A lysine on one strand of the target, a YjfA family protein from Bacillales, holds the starting nanobody by both backbone and charge: it makes backbone hydrogen bonds with CDR1, and its side chain pairs with an aspartate of the same loop. The surrounding site is mostly strands, bordered by loops.

Target sequence: MSSIIVTFGLWNNQVYAESHSYDGKSPYYNGCANSAVTKDKKWIDSVSYVELKFSTTCKTAWAKVTITQPAIYNHEADARIVRETDGKAYTCDSPEGNGVVNKGQTSCYTPMVYDFDPRRAQAQGIHAIPNSDAYNKAVTIWY

Starting nanobody: QVQLVESGGGLVQPGRSLRLSCAASGYVLFGDRMAWYRQAPGKQRELVASINSLGRTKYADSVKGRFTISRDNGKNTVYLQMNSLKPEDTAVYYCNVVGTNYWGQGTQVTVSS

Here is the predicted structure of the unmutated complex.
């Protein structure tokens, strides 16, 4: 499906056709991760961080959360990628992500959103607070 | 600016179902405990159901077995499926990020013949 840009005049936000064939695909689809760079990194707490990843060849973004030691809880961490223009979003637990960070694991990644200009995306990460219903969280810049 | 917007309310007959949605903008629900409250005229606002970021739920006794709270972290949205509705379920239903002042404006649910 081709992306189409539609302008509604000078005073309105541009309306873009946001669907793209890369939306919801694994970062490893079509070699996109081969050109991955980190556009922003934020610590969630002293032992975990979230990265906004970007494929320079595919013009896609995804989120990756990392814990510096293997997780000691199931569902210990998760990540979310969100595209600003239409709100399209995925988590590590979405189809084509690699699942939440469970005991013994150190990271997870989300599927991609297409993020060619003027689009922007933000990565969000959460890491469990021991003995709590709550998670620490951090968000990256929009890129 | 943070907005929680409830939708899906309406007028229905007893025994019917409704599904409420709560979508957030300007705030990331990911990682938070979320709740539905309701308030009938002349009554105090009461907790109906809550769900944490892992999907663990709690329910008021009056709705157990009939209502189901769920969430979709990808869509930044929380849902309340209300089955077997009774006249006593009539209220304005509010979505809340637990532990914050973030509330929606409410959606009216009316159950009557």
């Amino acid at each position: 499906m081709s992306s189409i840009i539609v302008t509604f005049g000078l005073w309105n936000n541009q309306v873009y056709a946001e669907s793209h064939s890369y939306d919801g695909k694994s970062p490893y689809y079509n070699g996109c991760a081969n050109s991955a760079v980190t556009k922003d990194k934020k610590w969630i707490d002293s032992v975990s961080y979230v990265e906004l990843k970007f494929s320079t060849t595919c013009k896609t973004a995804w989120a990756k959360v990392t814990i510096t030691q293997p997780a000691i809880y199931n569902h210990e961490a998760d990540a979310r990628i969100v595209r600003e223009t239409d709100g399209k979003a995925y988590t590590c637990d979405s189809p084509e992500g690699n699942g939440v960070v469970n005991k013994g694991q150190t990271s997870c990644y989300t599927p991609m959103v297409y993020d060619f200009d003027p689009r922007r995306a933000q990565a969000q990460g959460i890491h469990a607070i021991p003995n709590s219903d709550a998670y620490n969280k951090a968000v990256t810049i929009w890129y | 600016q943070v907005q929680l917007v409830e939708s899906g309310g309406g007028l229905v007959q007893p025994g019917r179902s409704l599904r409420l949605s709560c979508a957030a903008s300007g705030y990331v629900l990911f990682g938070d405990r979320m709740a539905w409250y309701r308030q009938a005229p002349g009554k105090q606002r009461e907790l109906v159901a809550s769900i944490n970021s892992l999907g663990r739920t709690k329910y008021a006794d009056s709705v157990k077995g009939r209502f189901t709270i769920s969430r979709d972290n990808g869509k930044n949205t929380v849902y309340l499926q209300m089955n077997s509705l009774k006249p006593e379920d009539t209220a304005v239903y509010y979505c809340n990020v637990v532990g914050t002042n973030y509330w929606g404006q409410g959606t009216q649910v009316t159950v009557s013949s």

Every structure and every change in binding described here is computed, and none is measured at the bench. Residues are numbered sequentially along each chain, without an antibody numbering scheme.

The lysine is target K137, which binder V28, F30 and D32 all engage. In CDR2, binder N52, S53 and L54 lie along target D133, Y135 and H75, while framework residues N73, G74 and N76 meet target R80. All swaps are in the binder, and each variant is compared with its parent, the best design so far.

## Variant 1: D32Y

With D32Y, the modelled interface deteriorates sharply. In the parent, D32 forms a salt bridge with target K137. Tyrosine removes the charge and adds a bulky ring, and the nanobody can no longer be placed reliably on the target. The lost charge pair is a likely cause, though crowding could contribute. The swap is dropped.

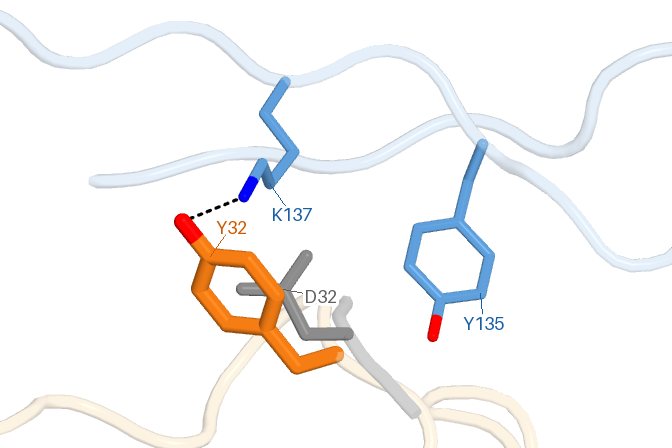
D32Y beside target Y135 and K137, with the old side chain in gray, the new one in orange and the target's residues in blue. In every panel, a dashed line is a polar contact in that particular model; a bond that most other predictions lack is treated as absent in the text.

## Variant 2: V28I

V28I ranks level with the parent. Like valine, isoleucine rests against target Q124 and makes a backbone hydrogen bond to target K137. Its extra carbon finds no new partner, and valine stays.

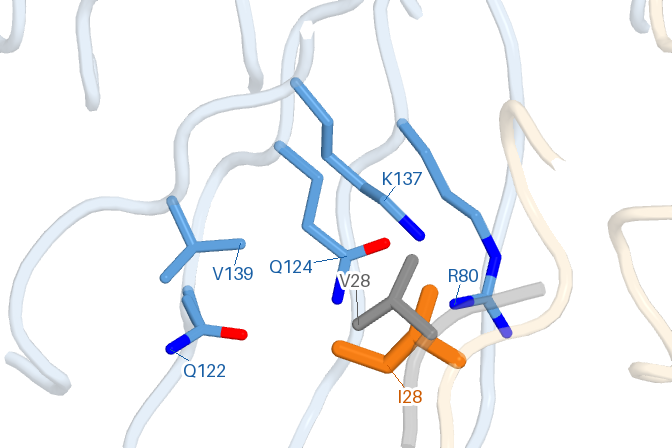
V28I among target R80, Q122, Q124, K137 and V139.

## Variant 3: F30Q

The predicted effect of F30Q is strongly negative. The parent's phenyl ring lies across two target strands, touching D78, A79 and R80 on one and Q124, G125 and I126 on the other. With glutamine, no dependable binding arrangement emerges. A flexible amide probably cannot cover this patch as a flat, nonpolar ring does, and F30 is retained.

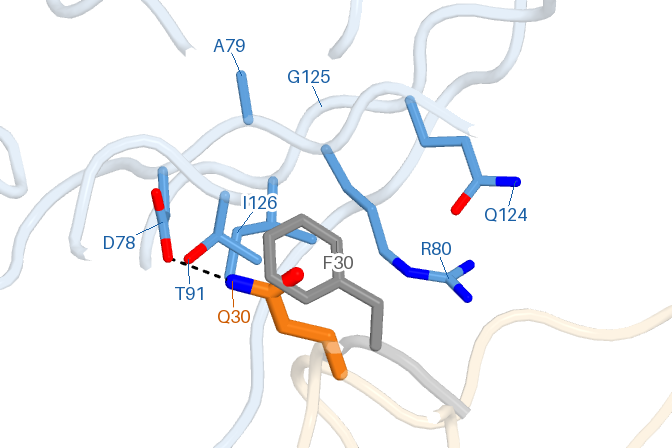
F30Q with target D78, A79, R80, Q124, G125 and I126.

## Variant 4: V28M+N52L

V28M+N52L improves the modelled interface. In CDR1, M28 keeps valine's contact with target Q124 and its backbone hydrogen bond, and the longer chain now also lies against target K137 and V139. In CDR2, L52 gives up asparagine's hydrogen bond to target D133 but still touches that residue. Added nonpolar contact may explain the gain, although neither swap can be credited alone. Both pass into the new parent.

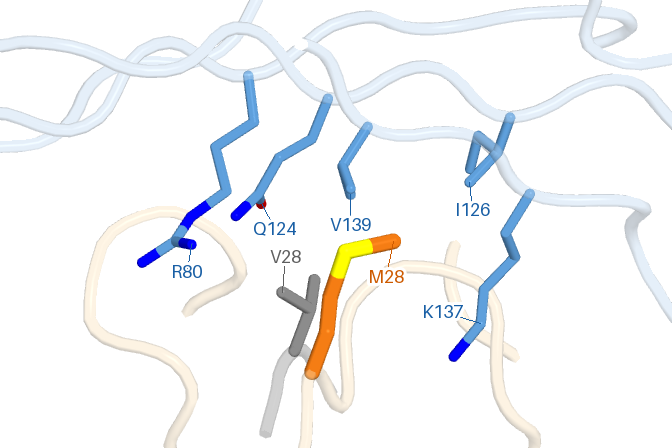
V28M near target Q124, I126, K137 and V139.

## Variant 5: F30R

F30R ranks far below the new parent. There, F30 sits against target D78, A79, R80, Q124 and I126; with arginine, the placement of the binder becomes uncertain. Target D78 might seem to invite a positive charge, but target R80 is also close, and burying a charged group in place of the ring is probably costly. The parent is unchanged.

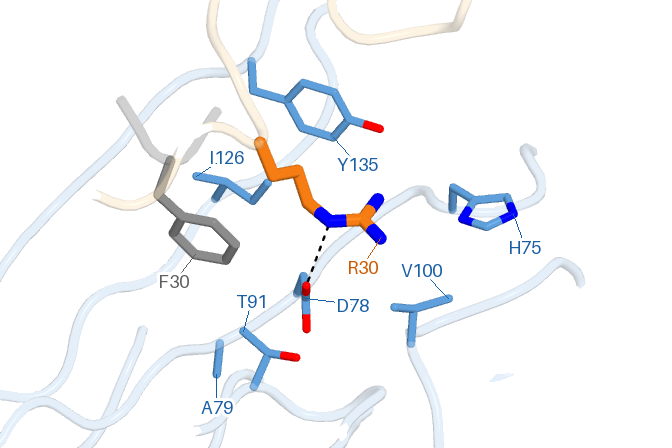
F30R with target H75, D78, A79, I126 and Y135.

## Variant 6: F30N

After F30N, the modelled interaction gets much weaker. Asparagine is short and polar, unlikely to span the surface from target D78 to I126 as the ring does, and the complex has no trustworthy geometry. Together with glutamine and arginine, this suggests that the patch favors nonpolar cover despite its charged residues. F30 stays.

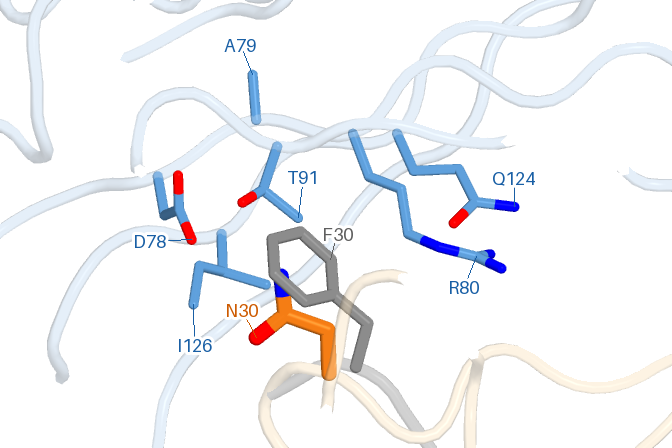
F30N against target D78, A79, R80, T91, Q124 and I126.

## Variant 7: G31S

G31S has a large negative predicted effect. The parent's glycine only grazes target I126, Y135 and K137, yet adding a small side chain leaves the binder without a reliable position. Such light contacts do not explain the loss. Space may be tight, or CDR1 may need a backbone shape between F30 and D32 that glycine adopts most easily. The swap is discarded.

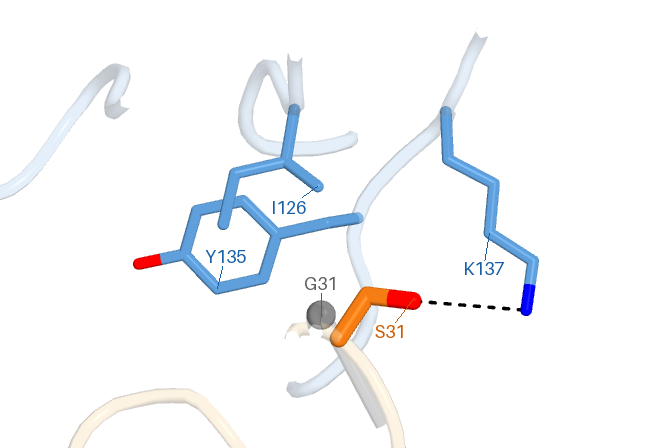
G31S next to target I126, Y135 and K137.

## Variant 8: F30Y+G31R

The pair F30Y+G31R makes the modelled interface deteriorate severely. The parent's ring contacts and the close approach of G31 give way to a complex too uncertain to read. Tyrosine keeps the ring but adds a hydroxyl, while arginine puts a long chain where even serine fares badly. G31R could account for the whole loss, so tyrosine's own effect is unresolved. Neither is kept.

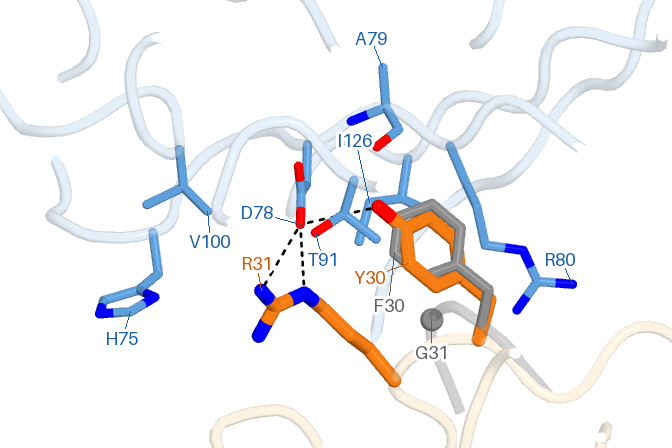
F30Y+G31R with target H75, D78, A79, R80 and I126.

## Variant 9: L54P

With L54P, the modelled interaction gets stronger. Leucine touches target H75 and Y135, whereas proline touches only H75. Its neighbors adjust, with binder L52 taking up contact with Y135 as binder S53 eases away. Proline restricts the backbone, so the benefit may come from a CDR2 shape that seats L52 better. P54 is carried forward.

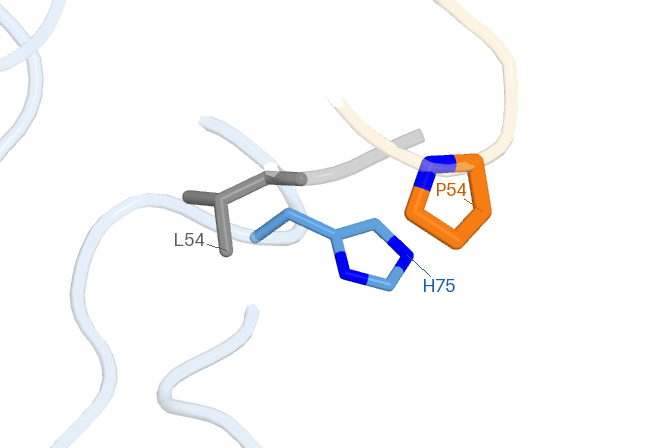
L54P beside target H75, with the old binder laid onto the new pose.

## Variant 10: G31R+P54G

G31R+P54G ranks much lower than the parent. R31 forms a salt bridge with target D78 and leans on target I126 and Y135, while G54 loses proline's hold on target H75. The whole binder shifts. Its L29 gains a backbone hydrogen bond to target R80, its R33 presses against target D133, and its F30 trades target G125 for T91. Binder L52 loses both D133 and Y135.

The new contacts apparently fail to make up for a displaced ring and a loosened CDR2, though the effects of the two swaps cannot be separated. Both are dropped.

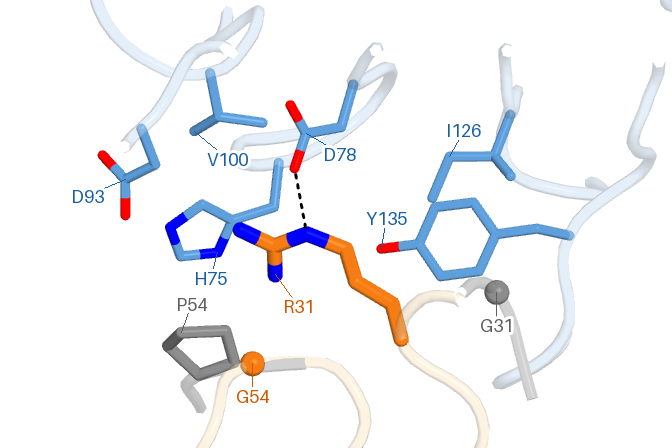
G31R+P54G among target H75, D78, I126 and Y135.

## Variant 11: R33L

The predicted effect of R33L is neutral. Arginine's salt bridge with target D133 becomes a simple packing contact from leucine, and binder K58 forms its own bridge to D133. That replacement may be why removing the charge costs so little. The parent keeps R33.

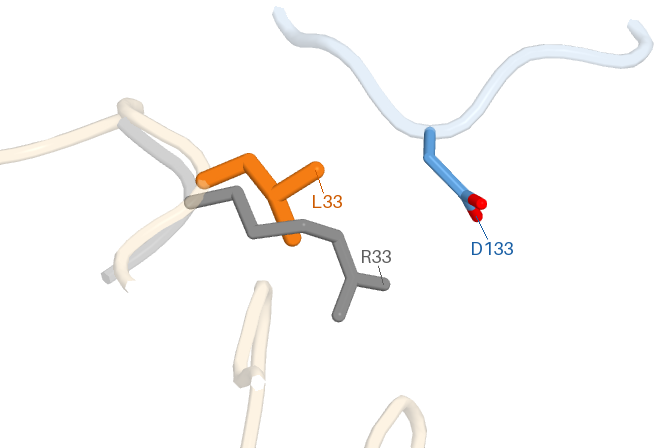
R33L facing target D133.

## Variant 12: S53N

S53N ranks higher than the parent. Serine only brushes target H75 and Y135, but asparagine settles against H75 and hydrogen bonds to Y135. Its slightly longer, polar side chain appears to suit these aromatic residues, which offer both flat surfaces and polar groups. N53 joins the parent.

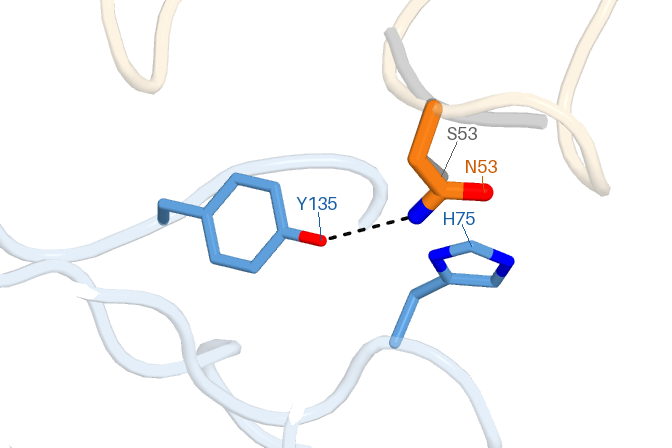
S53N with target H75 and Y135.

## Variant 13: M28Q+R33K

M28Q+R33K leaves the modelled interaction about as strong as before. Q28 exchanges methionine's packing against target Q124, K137 and V139 for hydrogen bonds to target R80 and Q124, keeping the backbone bond to K137. K33 preserves the salt bridge with target D133 and also lies against it. Each may be an even trade, or their effects may cancel. The parent stands.

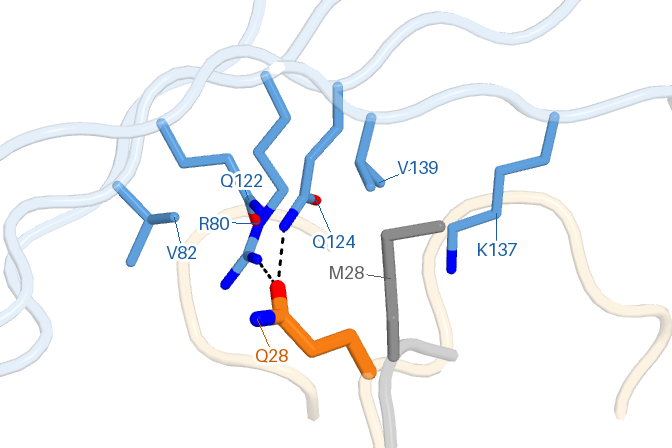
M28Q near target R80, Q122, Q124, K137 and V139.

## Variant 14: P54Q

Under P54Q, the modelled interface deteriorates greatly. Glutamine still touches target H75, and binder N53 gains packing against target Y135. However, binder L52 loses target A134 and Y135, and F30 loses target G125. Losses this far from the swap support the idea that proline acts through loop shape, and P54 remains.

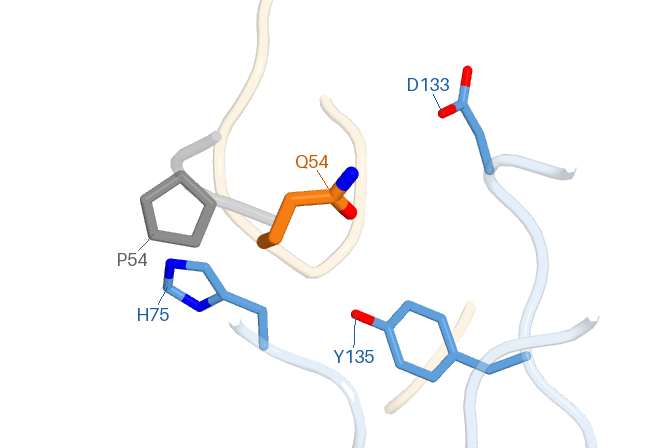
P54Q alongside target H75, D133 and Y135.

## Variant 15: M28I+L52N

For M28I+L52N, the predicted effect is negative. I28 keeps target Q124 and the backbone hydrogen bond but lacks methionine's packing against target K137 and V139. N52 regains the hydrogen bond to target D133 while losing leucine's contacts with A134 and Y135. Binder N53 now merely rests on Y135, without its hydrogen bond or its H75 contact, and F30 slips off target G125. The result roughly mirrors variant 4, again without separating the two positions. Neither swap is kept.

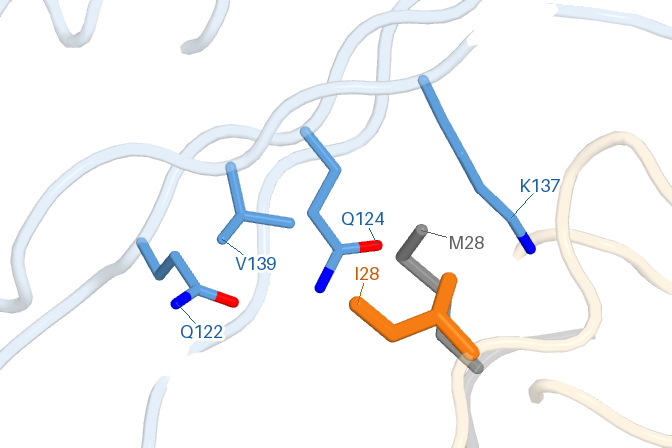
M28I with target Q122, Q124, K137 and V139.

## The resulting design

The best design carries V28M+N52L+S53N+L54P. It ranks far higher than the starting nanobody, and its interface is predicted with confidence.

Final sequence: QVQLVESGGGLVQPGRSLRLSCAASGYMLFGDRMAWYRQAPGKQRELVASILNPGRTKYADSVKGRFTISRDNGKNTVYLQMNSLKPEDTAVYYCNVVGTNYWGQGTQVTVSS

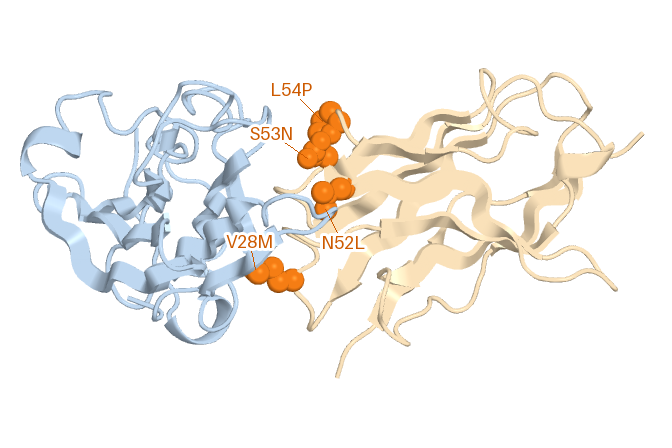
The whole final complex, with the target in pale blue, the binder in pale orange and the side chains that differ from the start as orange spheres.

## What this target wants

In CDR1, the predictions favor phenylalanine at position 30, spanning the target strands around A79 and G125, followed by glycine at 31 and an aspartate at 32 paired with target K137. Position 28 is more permissive: every residue tried keeps the backbone hydrogen bond to K137, and methionine also reaches target V139.

In CDR2, they favor proline at 54 against target H75 and asparagine at 53 engaging H75 and Y135. Leucine at 52 covers target D133, A134 and Y135, though its predicted benefit is seen only together with M28. The best design also pairs target D133 with binder R33 and R56, although lysine at 33 or 58 appears able to stand in for R33. Framework N73 and G74 add backbone hydrogen bonds to target R80.

The predictions argue against amide or positively charged side chains at 30, side chains as small as serine at 31, tyrosine at 32, and trading proline 54 for a flexible residue. They do not favor a new salt bridge or hydrogen bond that comes at the expense of the packing around binder positions 30 and 52.